The target was a CHY-type domain-containing protein.

Target sequence: MPKVYGATVDKETRCIHYHTPYDIIAIKFKCCEKYYPCFKCHNESEKHRPKRWHSDEFQVNAIMCGVCGHEMSIETYMMSEACPECDAHFNNRCKFHYHHYFEI

Starting minibinder: GSEKYKGKSAEEKVEIMYNAAKNNDERLFEIVENSIEDEDEYQDVLDALYEKAGEKEEAILEKIFKLIRELKRRRRQ

Co-folded model of the target and the binder:
Amino acid sequence: MPKVYGATVDKETRCIHYHTPYDIIAIKFKCCEKYYPCFKCHNESEKHRPKRWHSDEFQVNAIMCGVCGHEMSIETYMMSEACPECDAHFNNRCKFHYHHYFEI
Amino acid sequence: GSEKYKGKSAEEKVEIMYNAAKNNDERLFEIVENSIEDEDEYQDVLDALYEKAGEKEEAILEKIFKLIRELKRRRRQ
């Protein structure tokens, strides 16, 4: 399982900002190629501006399930309600933060 | 159009856009959205809209999300 940076609170990549049972993903940031649980964790830890994944890059494996460690493409993640490997459910409200990570 | 909104603060733009979405005034919503030229301000406005809608009514939250996606889709064409 890749290292997850930021203010994590458990081993399923929940963080101090978002820690419902469904907050189980980490996002690899284009600008530093590190996994963080959320944009707030990234922006508090890094001095550089975050760069968003371009719509032509949505095939890149930049999403990780914190339950099982499965890595998936941005496109697969955005089309999924649950991890395709372990079936753990994602937080459906994460779509309201997509604009921090992805050019949509 | 959008010129009269460019001088408004981010907080003022959020309030106008939230109420426009609530009142189904898609033209006003788009006009104010177009007035935001700074990318950092734009991201802050989106965050504030989603937080404001989420605190009050989930239906307005979904409406704002759909409207933003539709406006961006139109601009890509």
């Amino acid at each position: 399982m890749p290292k997850v940076y930021g203010a994590t609170v458990d081993k399923e990549t929940r963080c101090i900002h978002y820690h419902t049972p469904y907050d189980i993903i980490a996002i690899k940031f284009k600008c530093c190629e590190k996994y963080y649980p959320c944009f707030k964790c990234h922006n508090e830890s890094e001095k550089h501006r975050p760069k968003r994944w371009h719509s032509d890059e949505f095939q890149v494996n930049a999403i990780m399930c914190g339950v099982c460690g499965h890595e998936m493409s941005i496109e697969t993640y955005m089309m999924s309600e649950a991890c395709p490997e372990c079936d753990a459910h994602f937080n459906n409200r994460c779509k309201f933060h997509y604009h921090h990570y992805f050019e949509i | 159009g959008s010129e009269k909104y460019k001088g408004k603060s981010a907080e003022e733009k959020v309030e106008i856009m939230y109420n426009a979405a609530k009142n189904n005034d898609e033209r006003l919503f788009e006009i104010v959205e177009n007035s935001i030229e700074d990318e950092d301000e734009y991201q802050d406005v989106l965050d504030a809209l989603y937080e404001k809608a989420g605190e009050k009514e989930e239906a307005i939250l979904e409406k704002i999300f759909k409207l933003i996606r539709e406006l961006k889709r139109r601009r890509r064409q």

All structures and binding outcomes here were computed, and none has been measured.

The first trial, E58D, was a predicted setback. Binder E58 had formed a salt bridge with target R93, and with aspartate there the binder could no longer be placed reliably. The charge was unchanged, so the shorter side chain may have made that pairing harder to maintain. The starting design remained the incumbent.

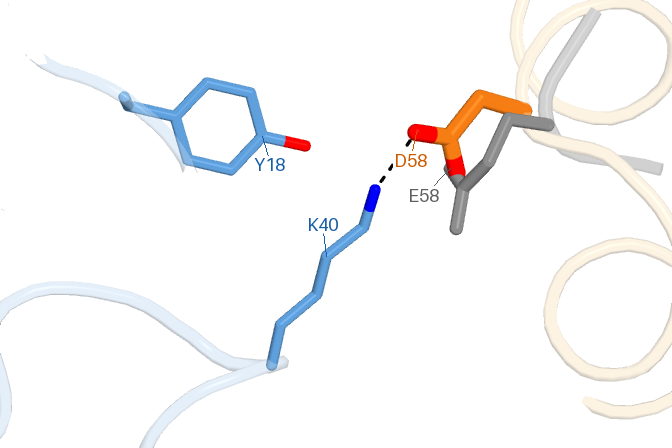
E58D near target Y18 and K40, with the old binder laid onto the new pose, the old side chain gray, the new one orange and target residues blue. Each close-up shows one of several predicted models, with close polar atoms joined by dashes; the discussion ignores those that don't recur across predictions.

The L46R mutant was expected to bind about as well as the incumbent. Arginine lay against target H99 as leucine had, presumably through its aliphatic stem, and added a hydrogen bond to the backbone of target I104. That bond brought no evident advantage, and leucine stayed.

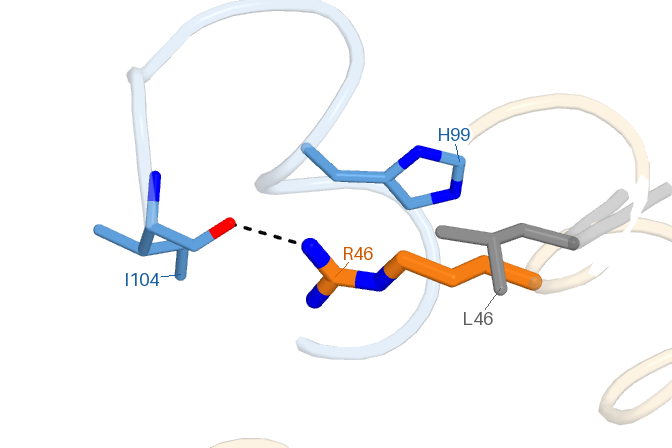
L46R beside target H99 and I104.

For E39P, the computed outcome was negative for binding. The glutamate had been paired with target R52, whereas the proline variant gave no trustworthy pose. Proline cannot make that salt bridge, and it also constrains the backbone, which may have disturbed the binder's fourth helix.

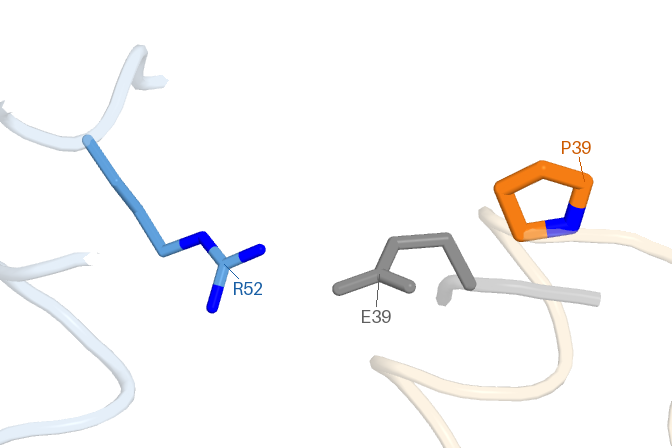
E39P beside target R52.

What E39F did to predicted binding was improve it. The salt bridge to target R52 gave way to packing against the same arginine, whose flat, charged guanidinium group can suit an aromatic ring. A negative charge was therefore apparently dispensable here, and its loss alone would not explain the proline result. E39F was carried forward.

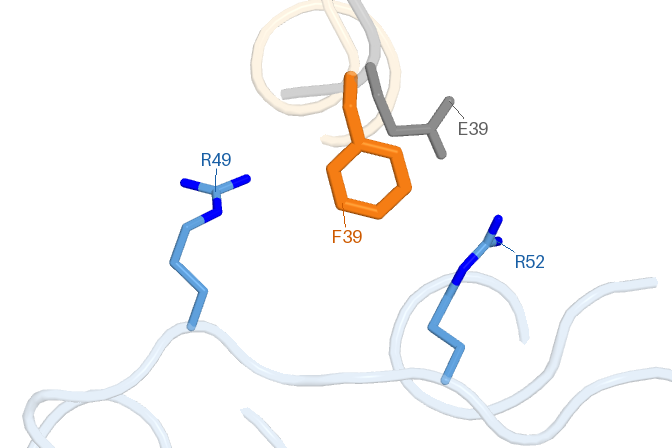
E39F with target R49 and R52.

The next trial, Y50W+L61W+R69L, amounted to a large predicted setback. In the incumbent, binder Y50 and L61 both rested on target F96, and binder R69 on target I104. The variant had no dependable placement. Two tryptophans may have crowded the space around F96, but their effect could not be separated from that of R69L.

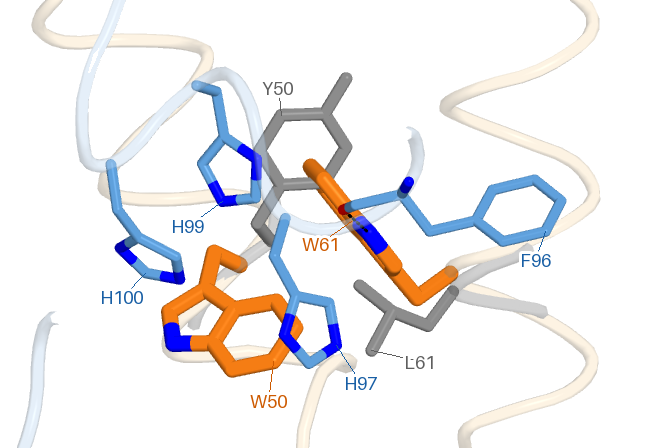
Y50W and L61W with target F96, H97, H99 and H100, the old binder superposed on the new pose.

The E55D mutant was predicted to bind much as the incumbent did. Binder E55 had made no consistent contact, while D55 formed a salt bridge with target R93. Exposed ion pairs often barely repay the cost of shedding water, which may be why this one made little difference. The change was not kept.

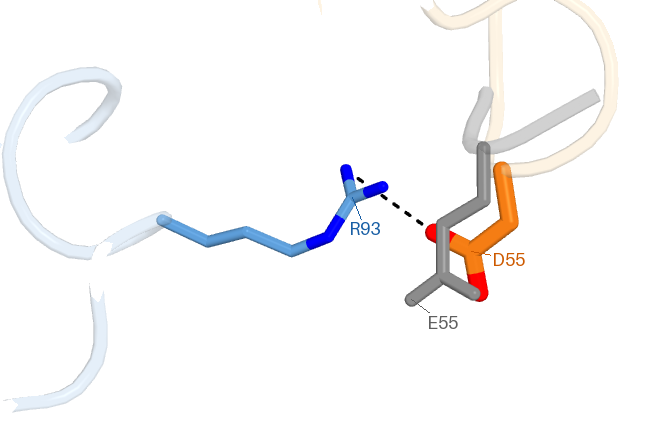
E55D beside target R93.

With K72L, the computed outcome was strongly negative. Binder K72 had leaned on target I104 while sitting near the like charge of target R52, so leucine might have seemed a way to keep the packing without the repulsion. Instead the pose became uncertain, and the contacts did not explain why the lysine mattered so much.

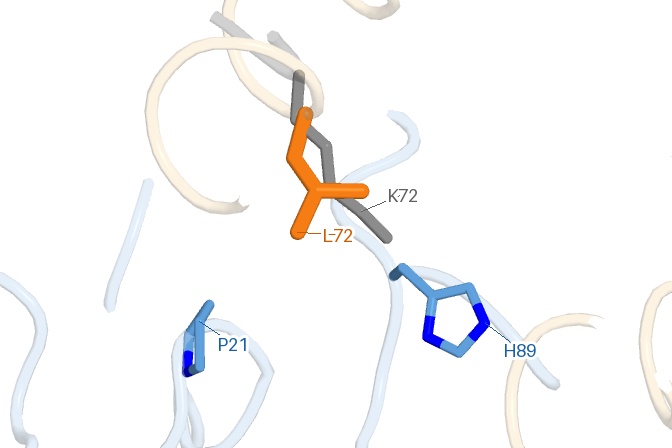
K72L near target P21 and H89, with the old binder overlaid on the new pose.

The effect of F65I was to reduce predicted binding sharply. Binder F65 had lain across target K95 and F96, and with isoleucine no convincing complex emerged. Hydrophobicity alone seemed insufficient: a broad ring can cover both a lysine stem and a neighbouring aromatic in a way that a short, branched side chain probably cannot.

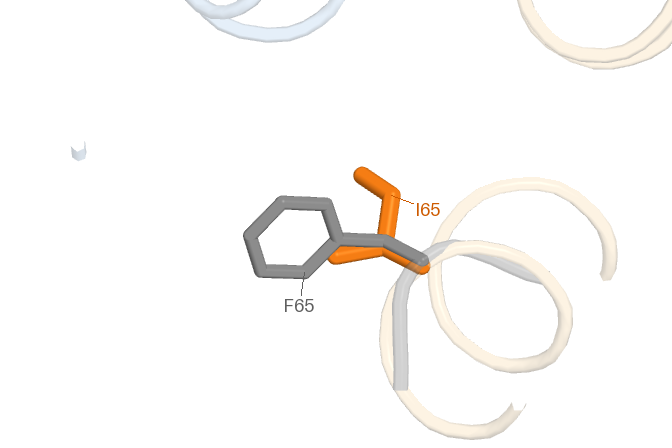
F65I with the old binder laid onto the new pose and no target residue near enough to draw.

Taken together, F39E+Q43I+R69M were a large predicted improvement. The restored binder E39 regained its salt bridge with target R52 and also packed against it. Binder Q43 had offered a hydrogen bond to target H99, whereas I43 nestled against target R52, H99 and H100. Binder M69 kept the arginine's contact with target I104, now with an uncharged side chain better matched to that nonpolar partner. The broader packing at binder position 43 was a plausible source of the gain, but no variant isolated it. This design became the incumbent.

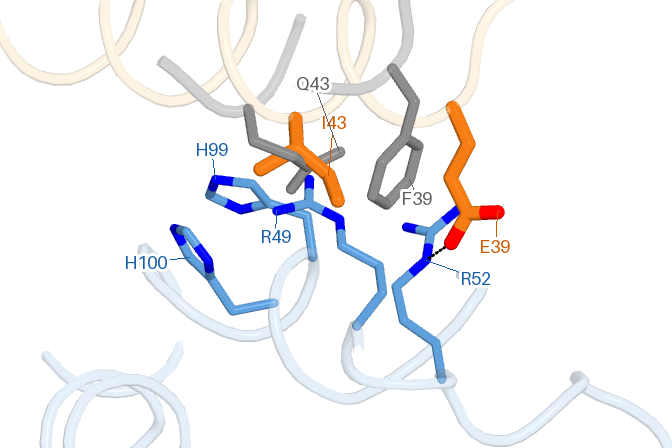
Q43I and F39E among target R49, R52, H99 and H100.

The Y42K+E58D+R76F mutant was expected to bind less well than the new incumbent. Binder Y42 had only grazed target R52, and K42 found no lasting partner. At binder position 58, the salt bridge with target R93 dwindled to a glancing contact. Binder F76 still lay against target S55 but could not supply the arginine's hydrogen bond to the backbone of target I104. Binder E39 also stopped packing against R52. Any of these losses could have contributed.

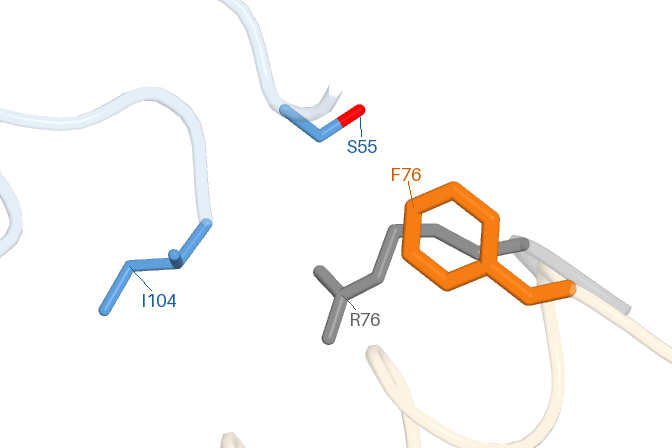
R76F with target S55 and I104.

For L46S, the computed outcome was flat. Serine still touched target H99 despite being small and polar. Together with the earlier arginine result, this suggested that binder position 46 tolerated quite different side chains. Leucine was retained.

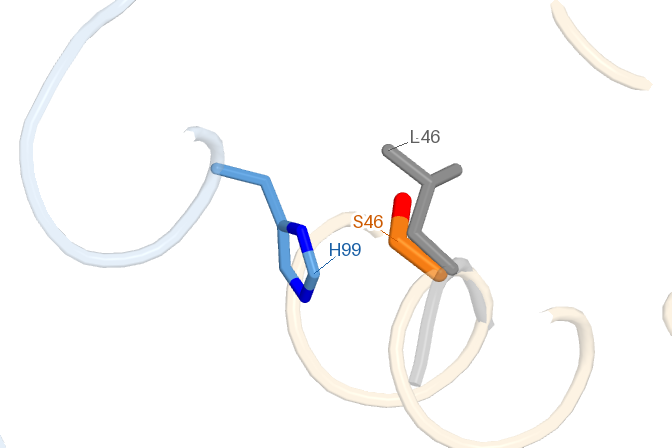
L46S beside target H99.

What L71I did to modelled binding was strengthen it. Neither leucine nor isoleucine made a persistent contact with the target, so the interface offered no direct explanation. An adjustment in the packing of the binder's fifth helix was one possibility. L71I joined the incumbent.

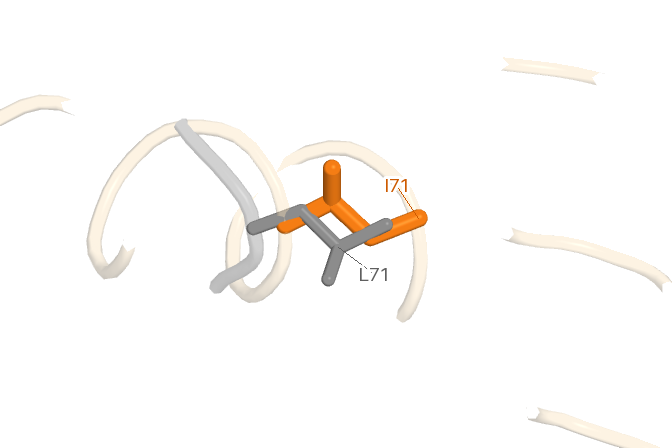
L71I, with no target residue close enough to be shown.

The D47A trial was a severe predicted setback. Binder D47 had hydrogen-bonded to target H99 and H100 and packed against the latter. With alanine, only a backbone hydrogen bond to H99 was left, and binder I43, a helical turn away, lost its packing on that histidine. The aspartate seemed to help organise the site for its neighbour.

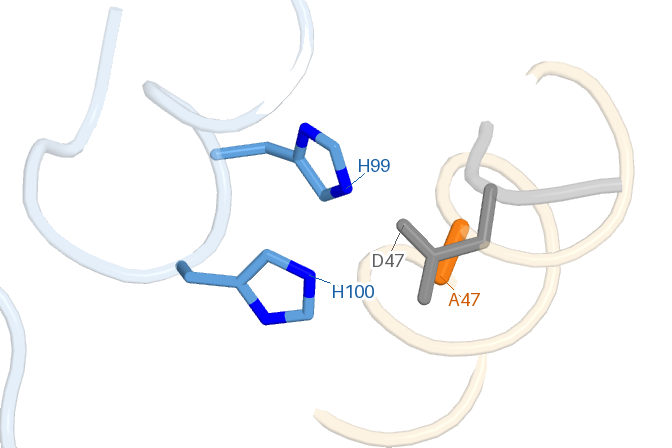
D47A with target H99 and H100.

The D47H mutant was predicted to bind far more weakly than the incumbent. Histidine packed against target F39 and H100, hydrogen-bonded to H100 and had a backbone hydrogen bond with target H99. Elsewhere, binder D40 and E62 gained packing on target R49 and F96, respectively, while binder I43 and F65 lost theirs on target H99 and Y98. The new contacts apparently could not make up for the aspartate.

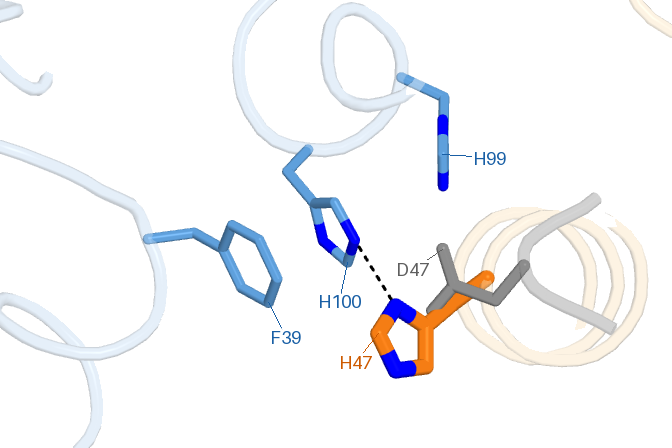
D47H with target F39, H99 and H100.

For D47G, the computed outcome was heavily negative. As with alanine, the aspartate's interactions were reduced to a backbone hydrogen bond with target H99, and binder I43 came away from that residue. Glycine's flexibility may also have loosened the helix, although alanine had shown that a good helix former was not enough.

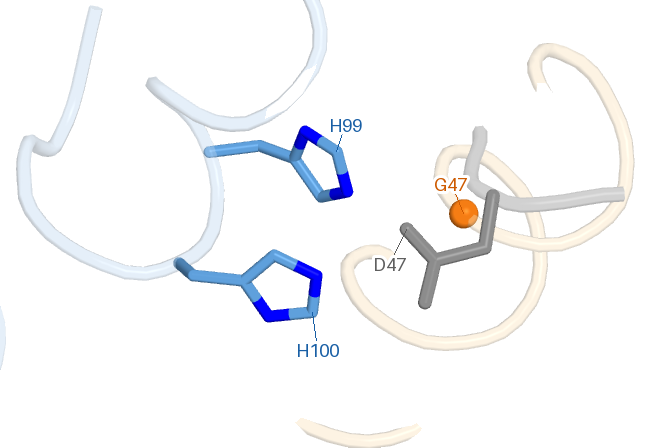
D47G beside target H99 and H100.

The effect of D47Q was to lower predicted binding greatly. Glutamine kept hydrogen bonds to target H99 and H100 and the packing on H100, yet binder I43 again lost its contact with H99. Hydrogen bonding alone thus seemed inadequate. Every replacement tried had removed a compact, negatively charged side chain, suggesting that the histidine pair favored aspartate's charge, its geometry or both. D47 stayed.

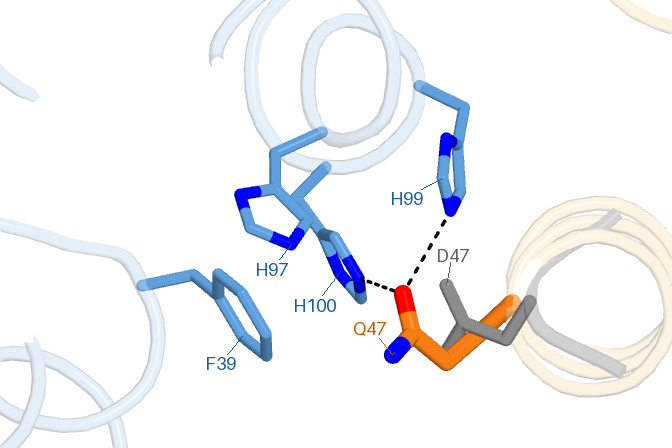
D47Q with target F39, H97, H99 and H100.

The F65R change came out as a major predicted setback. In this incumbent, binder F65 contacted target K95, F96 and Y98. Arginine still reached K95 and F96, but it lost Y98 and put a positive charge beside the lysine. Repulsion may have contributed, though uncharged isoleucine had also fared badly, making loss of the aromatic ring the likelier common cause.

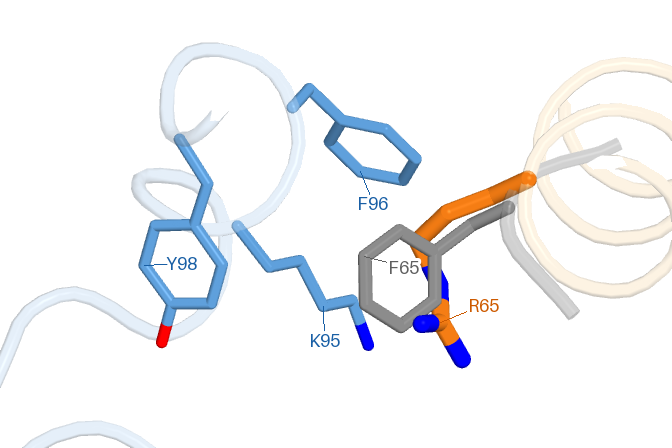
F65R with target K95, F96 and Y98.

The I43E+L46M+E58D mutant was expected to bind less tightly than the incumbent. Where binder I43 had packed against target R52, H99 and H100, glutamate merely brushed the histidines. Binder M46 preserved the contact with H99, and this time D58 held the salt bridge with target R93, so aspartate could reach it in some settings. The contacts pointed toward lost packing at binder position 43, although the changes were not separated. None was kept.

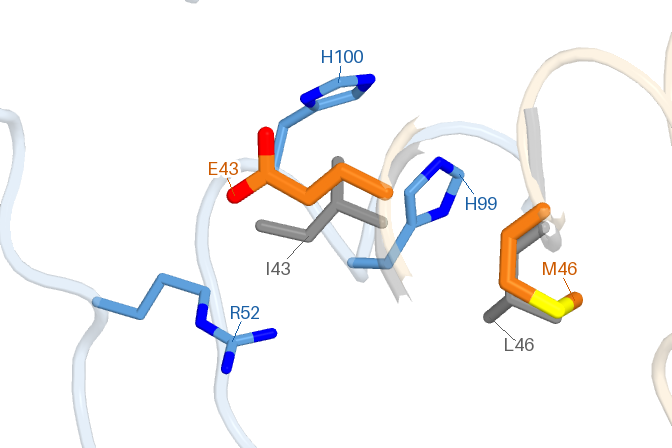
I43E and L46M with target R52, H99 and H100.

The best design overall differed from the start by Q43I+R69M+L71I. It was predicted to bind far better, and its interface was modelled with confidence.

Final sequence: GSEKYKGKSAEEKVEIMYNAAKNNDERLFEIVENSIEDEDEYIDVLDALYEKAGEKEEAILEKIFKLIMEIKRRRRQ

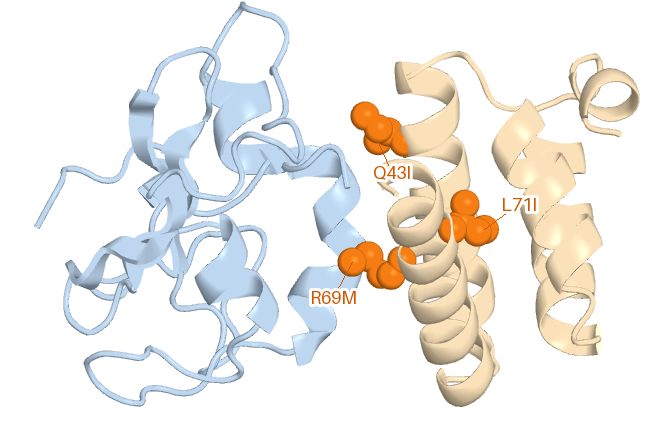
The whole final complex, with the target pale blue, the binder pale orange and the side chains that differ from the start as orange spheres.

The predictions favored a binder that engaged two neighbouring patches on this target. At target H99 and H100, they favored aspartate at binder position 47, with a nonpolar isoleucine at 43 that also reached target R52. Around target F96, they favored phenylalanine at binder position 65, spanning target K95 and Y98 as well, accompanied by binder Y50 and L61. Target I104 was met by binder M69 and K72 and by a hydrogen bond from binder R76 to its backbone. Around these patches, acidic binder residues answered the target's basic ones: E39 paired with R52, D40 with R49, E58 with R93 and E62 with K95. Binder position 39 also accepted an aromatic ring, 46 was permissive, and 71 favored isoleucine over leucine without steadily touching the target.

The binder changes that the predictions most clearly disfavored were replacing D47 or F65, putting leucine at 72, and combining tryptophans at 50 and 61 with R69L. They also argued against proline at 39, shortening E58 to aspartate and, less certainly, glutamate at 43.